Student: The target is a bacterial RNA-binding protein: MLKDFSISGREYVELKNLLKLLNYVNSGGEAKVIIQNGEILVNDEVELRRGRKLKPGDIVKINEDQIKIVE

The starting design is an 84-residue minibinder: SDNLFIDDTTFNRLRTMVYDFINFLASGVDTSGMNKDFIRFIREIKDALDAGAGADTIRSIIRKYDYDSPDDVFFIIEKYMRNA

Co-folded model of the target and the binder:
Amino acid sequence: MLKDFSISGREYVELKNLLKLLNYVNSGGEAKVIIQNGEILVNDEVELRRGRKLKPGDIVKINEDQIKIVE
Amino acid sequence: SDNLFIDDTTFNRLRTMVYDFINFLASGVDTSGMNKDFIRFIREIKDALDAGAGADTIRSIIRKYDYDSPDDVFFIIEKYMRNA
């Protein structure tokens, strides 16, 4: 499922905070585990950095979902 | 760097936003999509503020829940309240 996520005028949102905010993980520790296990793609490439700065146009893939970062 | 970003202005803003969010939650909004760990974090911050805690205590709670700064908290509160 493709969904848009607005960063509401900020320059970026960090991947760890996106995952917590959208309830894909409960805590930062869970986010760290799934990111470092290679379970997250950003722009079709595996992302291992929990602090990855996501900007408008980036697409995050997790499970069967795609999240497009927008303005 | 992880230095203190909790000056008096930031501390006062955090207090205001946490109490506003608590009142927003008490208004009966559907919280089923909200991160439960974040809700627990907010209540822990509120309890500390009620007890008169200062910036050092608030910073350690922010770090306990793996946020880098008060700005991370502000962003999440704003996103949750915007969907009301």

What does the site look like?

Tutor: The target offers a hydrophobic patch around F5, I7, V13 and L21, positive charges at R10, K16, K20 and R50, and exposed backbone near N26. The binder's fourth helix covers the patch, while its N35 and D66 reach target backbone from loops. All structures and outcomes here are computed predictions, plausible but untested by experiment.

Student: Each variant is compared with its parent, the best design so far. What does N35R/F75L/I76L do?

Tutor: Binder N35 hydrogen-bonds to the backbone of target K20, V25 and N26, while binder F75 and I76 rest on the patch. The modelled interface deteriorates sharply. No reliable pose emerges, so contacts cannot single out a cause.

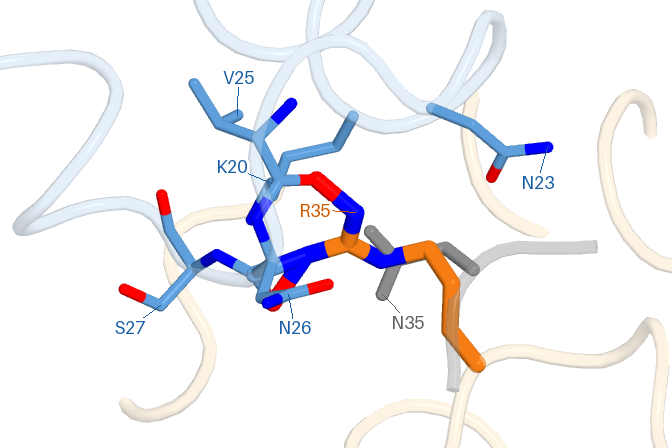
N35R near target K20, V25 and N26, with the old side chain gray, the new one orange and target residues blue. In every panel, a dashed line is a polar contact in that particular model; only those that persist from model to model count as bonds in the text.

Student: And D37Q/K79Y?

Tutor: Binder D37 contacts target N26; binder K79 lies against target F5 and L21 and hydrogen-bonds to S6 and S8. A much weaker binder is expected. Tyrosine reaches target L22 but loses those bonds, and glutamine loses a backbone bond to target N26. The ring may fit poorly among its present neighbours.

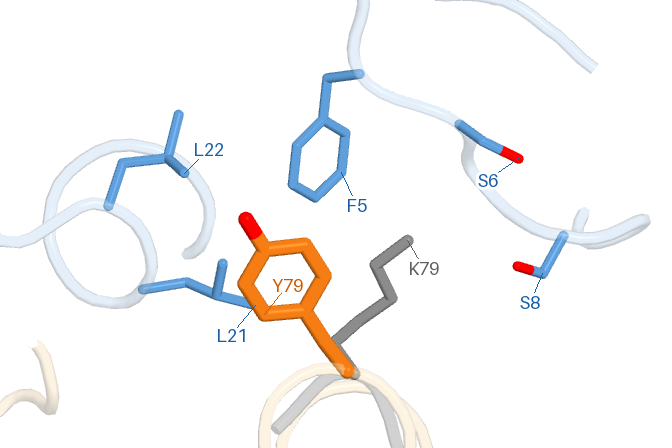
K79Y beside target F5, S6, S8, L21 and L22.

Student: What about Y67D/Y80R?

Tutor: Binder Y67 leans on target K20, and binder Y80 touches target L21 and bonds to its backbone. The modelled interface deteriorates badly, with no dependable placement. Losing either ring could matter.

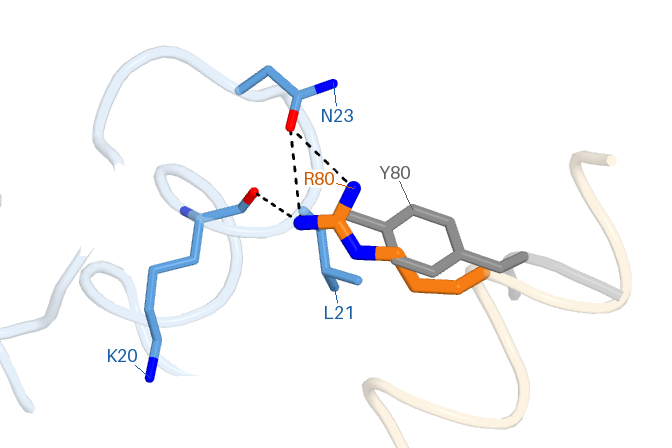
Y80R near target K20, L21 and N23.

Student: How does T10I/D37Q/K79Y fare?

Tutor: This repeats the earlier pair, adding a mutation at binder T10, which has no steady target contact. Again, expect a far weaker binder. Isoleucine stays off the target, and tyrosine meets target F5 and L21 without lysine's hydrogen bonds, so the earlier problem probably persists.

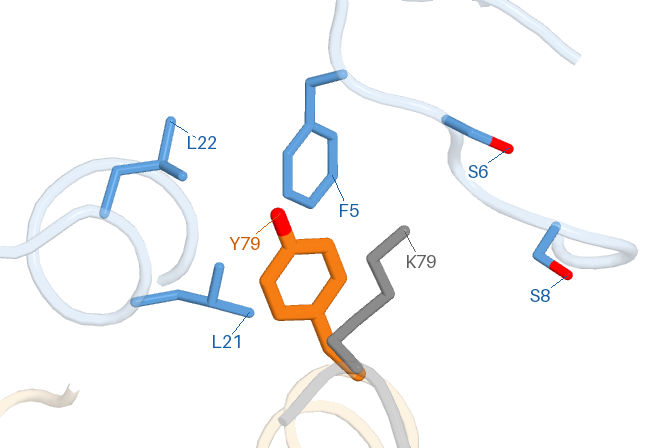
K79Y with target F5, S6, S8 and L21.

Student: What happens with F74E/I76R?

Tutor: Binder F74 grazes target R10, and binder I76 sits against target L21. The modelled interface deteriorates severely, leaving no trustworthy pose. Charges may be costly so near the hydrophobic patch.

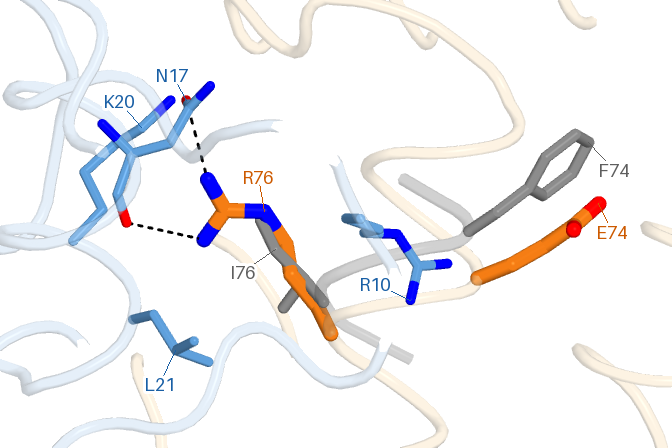
F74E/I76R near target R10, N17, K20 and L21.

Student: And I76A/K79Y?

Tutor: Both old residues touch target L21, with lysine also bonding to target S6 and S8. The modelled interface improves, and this becomes the parent. Alanine only brushes target L21, while tyrosine covers target F5, L21 and L22. Shrinking binder position 76 may make room for the ring one helical turn away, though I76A is never tried alone.

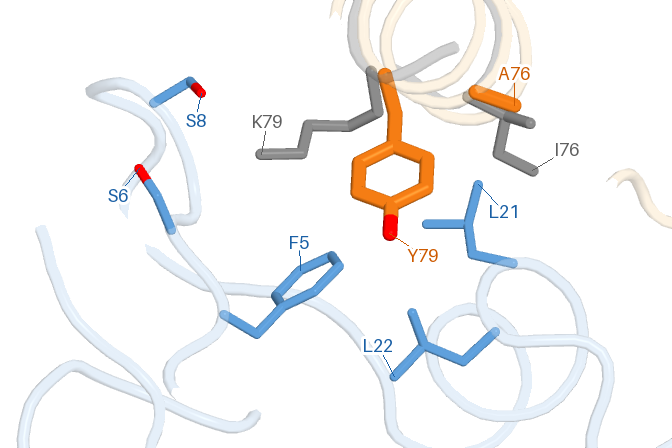
I76A/K79Y beside target F5, L21 and L22.

Student: What does D66E/F75M do?

Tutor: Binder D66 makes backbone hydrogen bonds to target K16 and K20, and salt bridges to K16 and R50. Binder F75 nestles among target F5, I7, R10 and V13. This variant is expected to be a weaker binder. Glutamate bonds only to target G28's backbone, and methionine keeps only target R10 and V13. Preserving charge or hydrophobicity seems insufficient when shape changes.

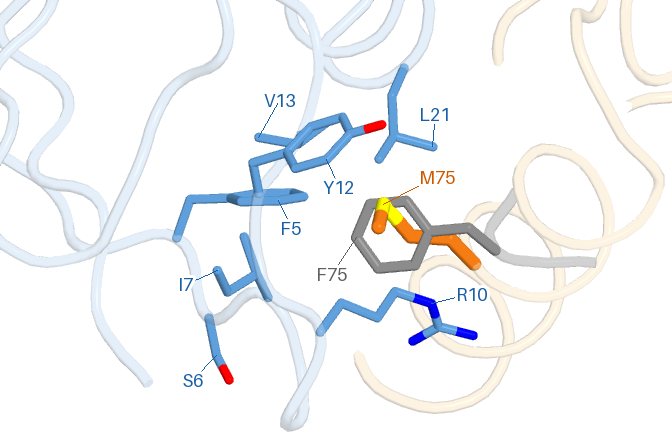
F75M among target F5, I7, R10 and V13.

Student: How about T10I/N12D/D37Q?

Tutor: Binder T10 and N12 lack steady target contacts, and binder D37 now just skims target N26 and S27. The modelled interface is essentially unchanged, so the parent stays. Glutamine rests on target N26, and the others remain uninvolved. D37Q thus seems tolerable here, suggesting that the earlier D37Q/K79Y setbacks came from tyrosine beside binder I76.

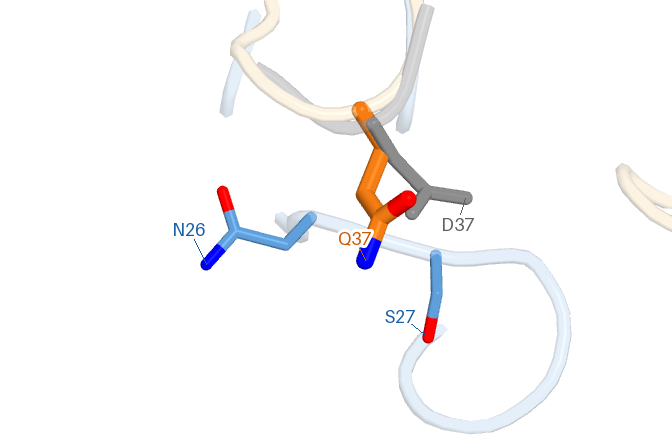
D37Q next to target N26 and S27.

Student: And D68Y/F75S/Y79W?

Tutor: Binder D68 pairs with target K16, while binder F75 and Y79 cover the patch. The modelled interface deteriorates greatly. The pose shifts, with tryptophan reaching target K3 and D4. Serine makes hydrogen bonds but abandons target I7 and V13, and the new tyrosine trades a salt bridge for a hydrogen bond. The fresh contacts apparently cannot repay the losses.

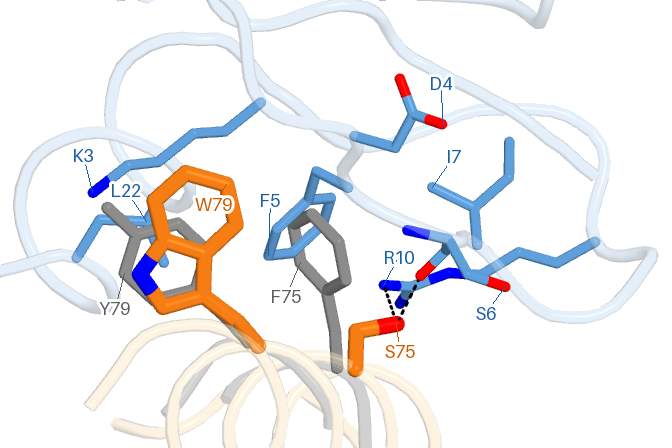
F75S/Y79W near target K3, D4, F5 and R10, with the old binder laid onto the new pose.

Student: What comes of N35R/R40N?

Tutor: Binder N35 bonds to target backbone at K20, V25 and N26; binder R40 has no lasting target contact. The prediction is a much weaker binder. The new arginine misses the bond to target K20, and binder Y80 loses its bond to target L21. Arginine is probably too long here, though R40N may contribute.

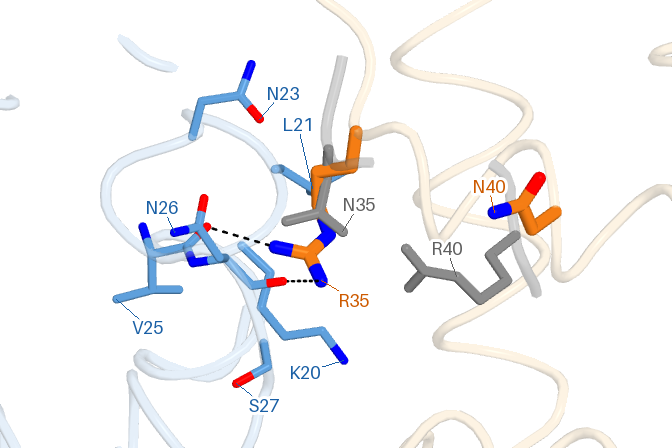
N35R/R40N with target K20, L21, V25 and N26.

Student: What about F5D/F41M/E44R?

Tutor: None of these binder residues steadily touches the target. The variant is expected to be a stronger binder and becomes the parent. The replacements also stay off the interface, yet binder K36 and D37 gain hydrogen bonds to target N26, and binder D66 gains a salt bridge to target K20. Direct contacts don't explain this; the binder's fold may settle differently.

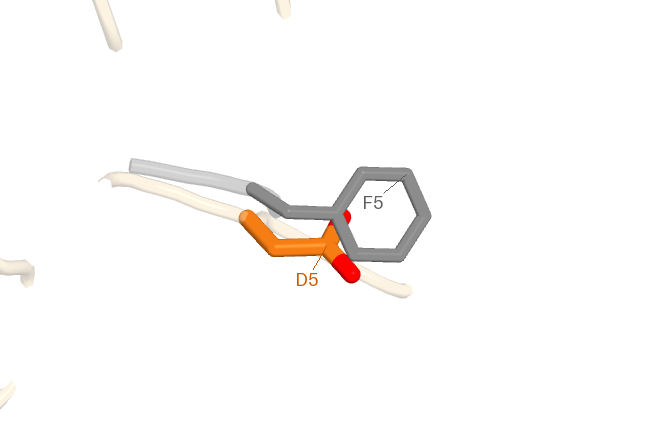
Binder mutation F5D, with no target residue close enough to draw.

Student: And N35K/R82D?

Tutor: Binder N35 holds its usual stretch of target backbone, and binder R82 hydrogen-bonds to target S8. The modelled interface deteriorates drastically, and no convincing pose remains. Disturbing polar contacts on both sides of the patch may be responsible.

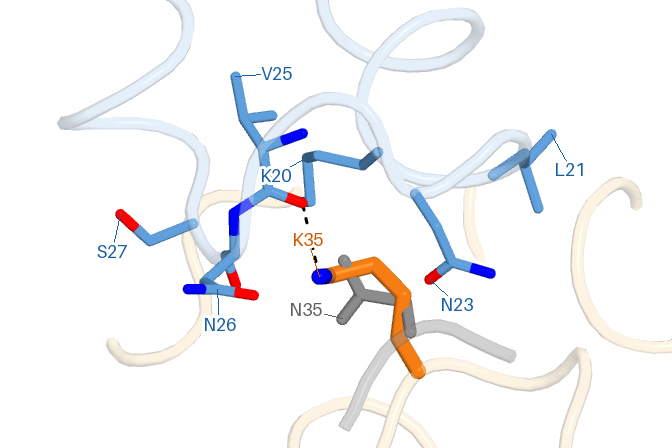
N35K near target K20, V25 and N26.

Student: How does Y67H/Y79F fare?

Tutor: Binder Y67 lies along target N17 and K20, and binder Y79 covers target F5, L21 and L22. A far weaker binder is expected. Phenylalanine keeps the same partners, but histidine hardly reaches its own, and target K20 loses a hydrogen bond to binder Y65 and its salt bridge to binder D66. That implicates Y67H without clearing Y79F.

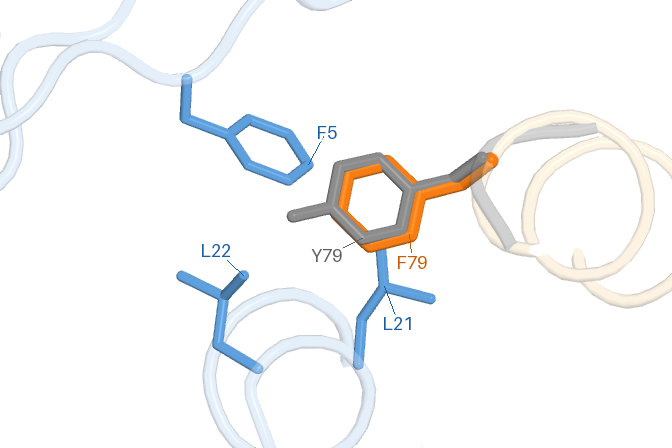
Y79F against target F5, L21 and L22.

Student: What happens with F75L/A76D/Y79D?

Tutor: Binder F75 and Y79 cover the patch, with binder A76 grazing target L21. The modelled interface deteriorates steeply, with no credible placement. Acidic side chains would probably shed water there without finding compensating partners.

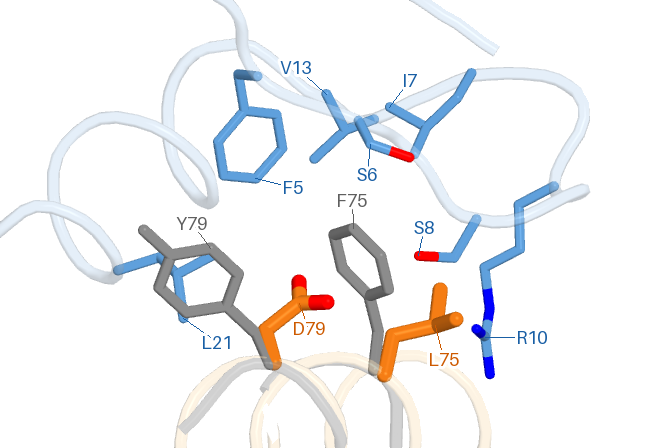
F75L/Y79D near target F5, I7, V13 and L21, with the variant laid onto the earlier design's pose.

Student: And N35H/Y80W?

Tutor: Both old residues bond to target backbone, asparagine at K20, V25 and N26, tyrosine at L21. This is expected to be a much weaker binder. The new rings still touch the target, but the bonds to its K20 and L21 vanish, as do those from binder K36 and D37 to target N26. Larger side chains likely misplace the bonding groups.

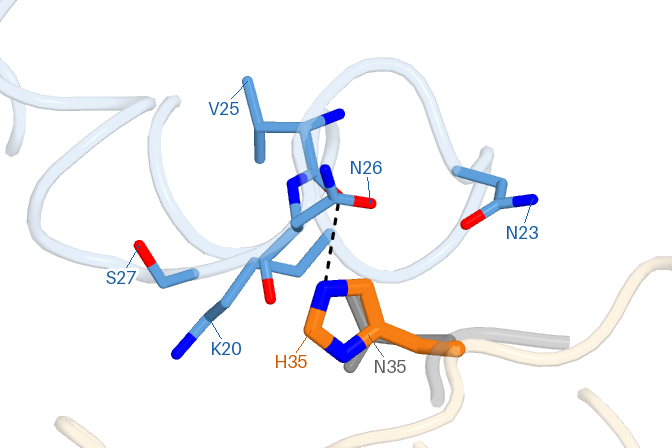
N35H beside target K20, V25 and N26.

Student: What does G33Y/Y67A do?

Tutor: Binder G33 skims target L21 and N23, while binder Y67 rests on target N17 and K20. The modelled interface deteriorates markedly. The new tyrosine adds little, alanine loses contact, and binder Y65 and D66 lose bonds to target K20 and K16, respectively. The original ring may brace this loop.

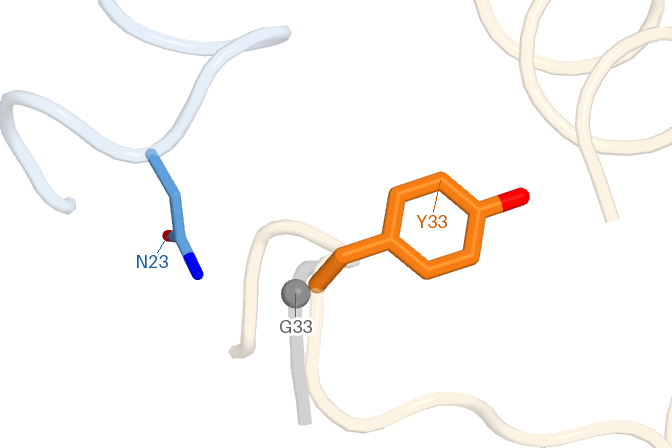
G33Y near target N23.

Student: How about Y67E/A76Q/E78Y?

Tutor: Binder Y67 meets target N17 and K20, binder A76 brushes target L21, and binder E78 pairs with target R10. Expect a far weaker binder. The new glutamate forms a salt bridge with target K20 and glutamine contacts target L21, but position 78 loses its bridge, and hydrogen bonds to target N26 disappear nearby. The added charge pair seemingly cannot offset these losses.

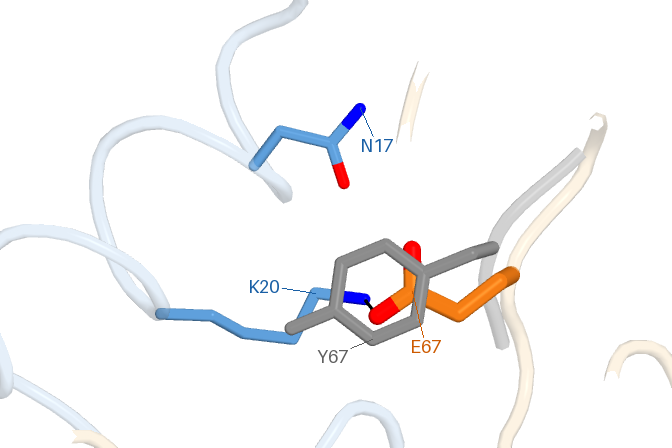
Y67E beside target N17 and K20.

Student: Which design comes out best overall?

Tutor: The one carrying I76A/K79Y and F5D/F41M/E44R, expected to be a much stronger binder than the start: SDNLDIDDTTFNRLRTMVYDFINFLASGVDTSGMNKDFIRMIRRIKDALDAGAGADTIRSIIRKYDYDSPDDVFFAIEYYMRNA

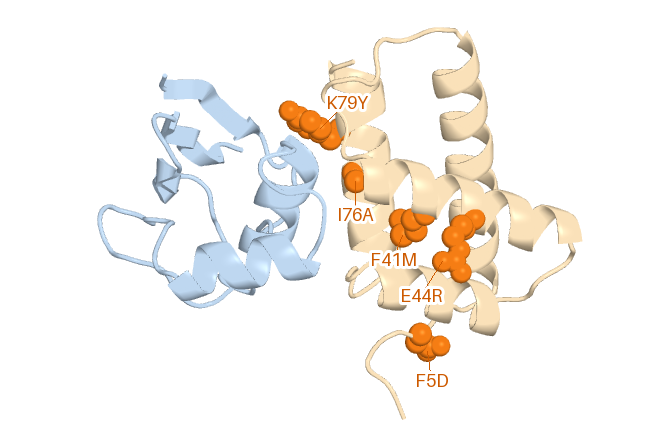
The final complex, with the target pale blue, the binder pale orange and side chains that differ from the start as orange spheres.

Student: So what does this target want from a binder?

Tutor: The predictions favor aromatic rings on its hydrophobic patch: binder F75 and Y79, with a small residue at 76. Around them, they favor binder N35 and Y80 for bonding to target backbone, binder Y67 against target K20, and binder R82 reaching target S8. Acidic binder residues complement the positive rim, with D66 and D68 near target K16, and binder D71 and E78 near target R10. Positions outside the interface can help too.

Variants with bulkier residues at binder position 35, replacements for Y67 or F75, or new charges facing the patch are all disfavored. Since these mutations come in groups, each single-position preference remains an inference.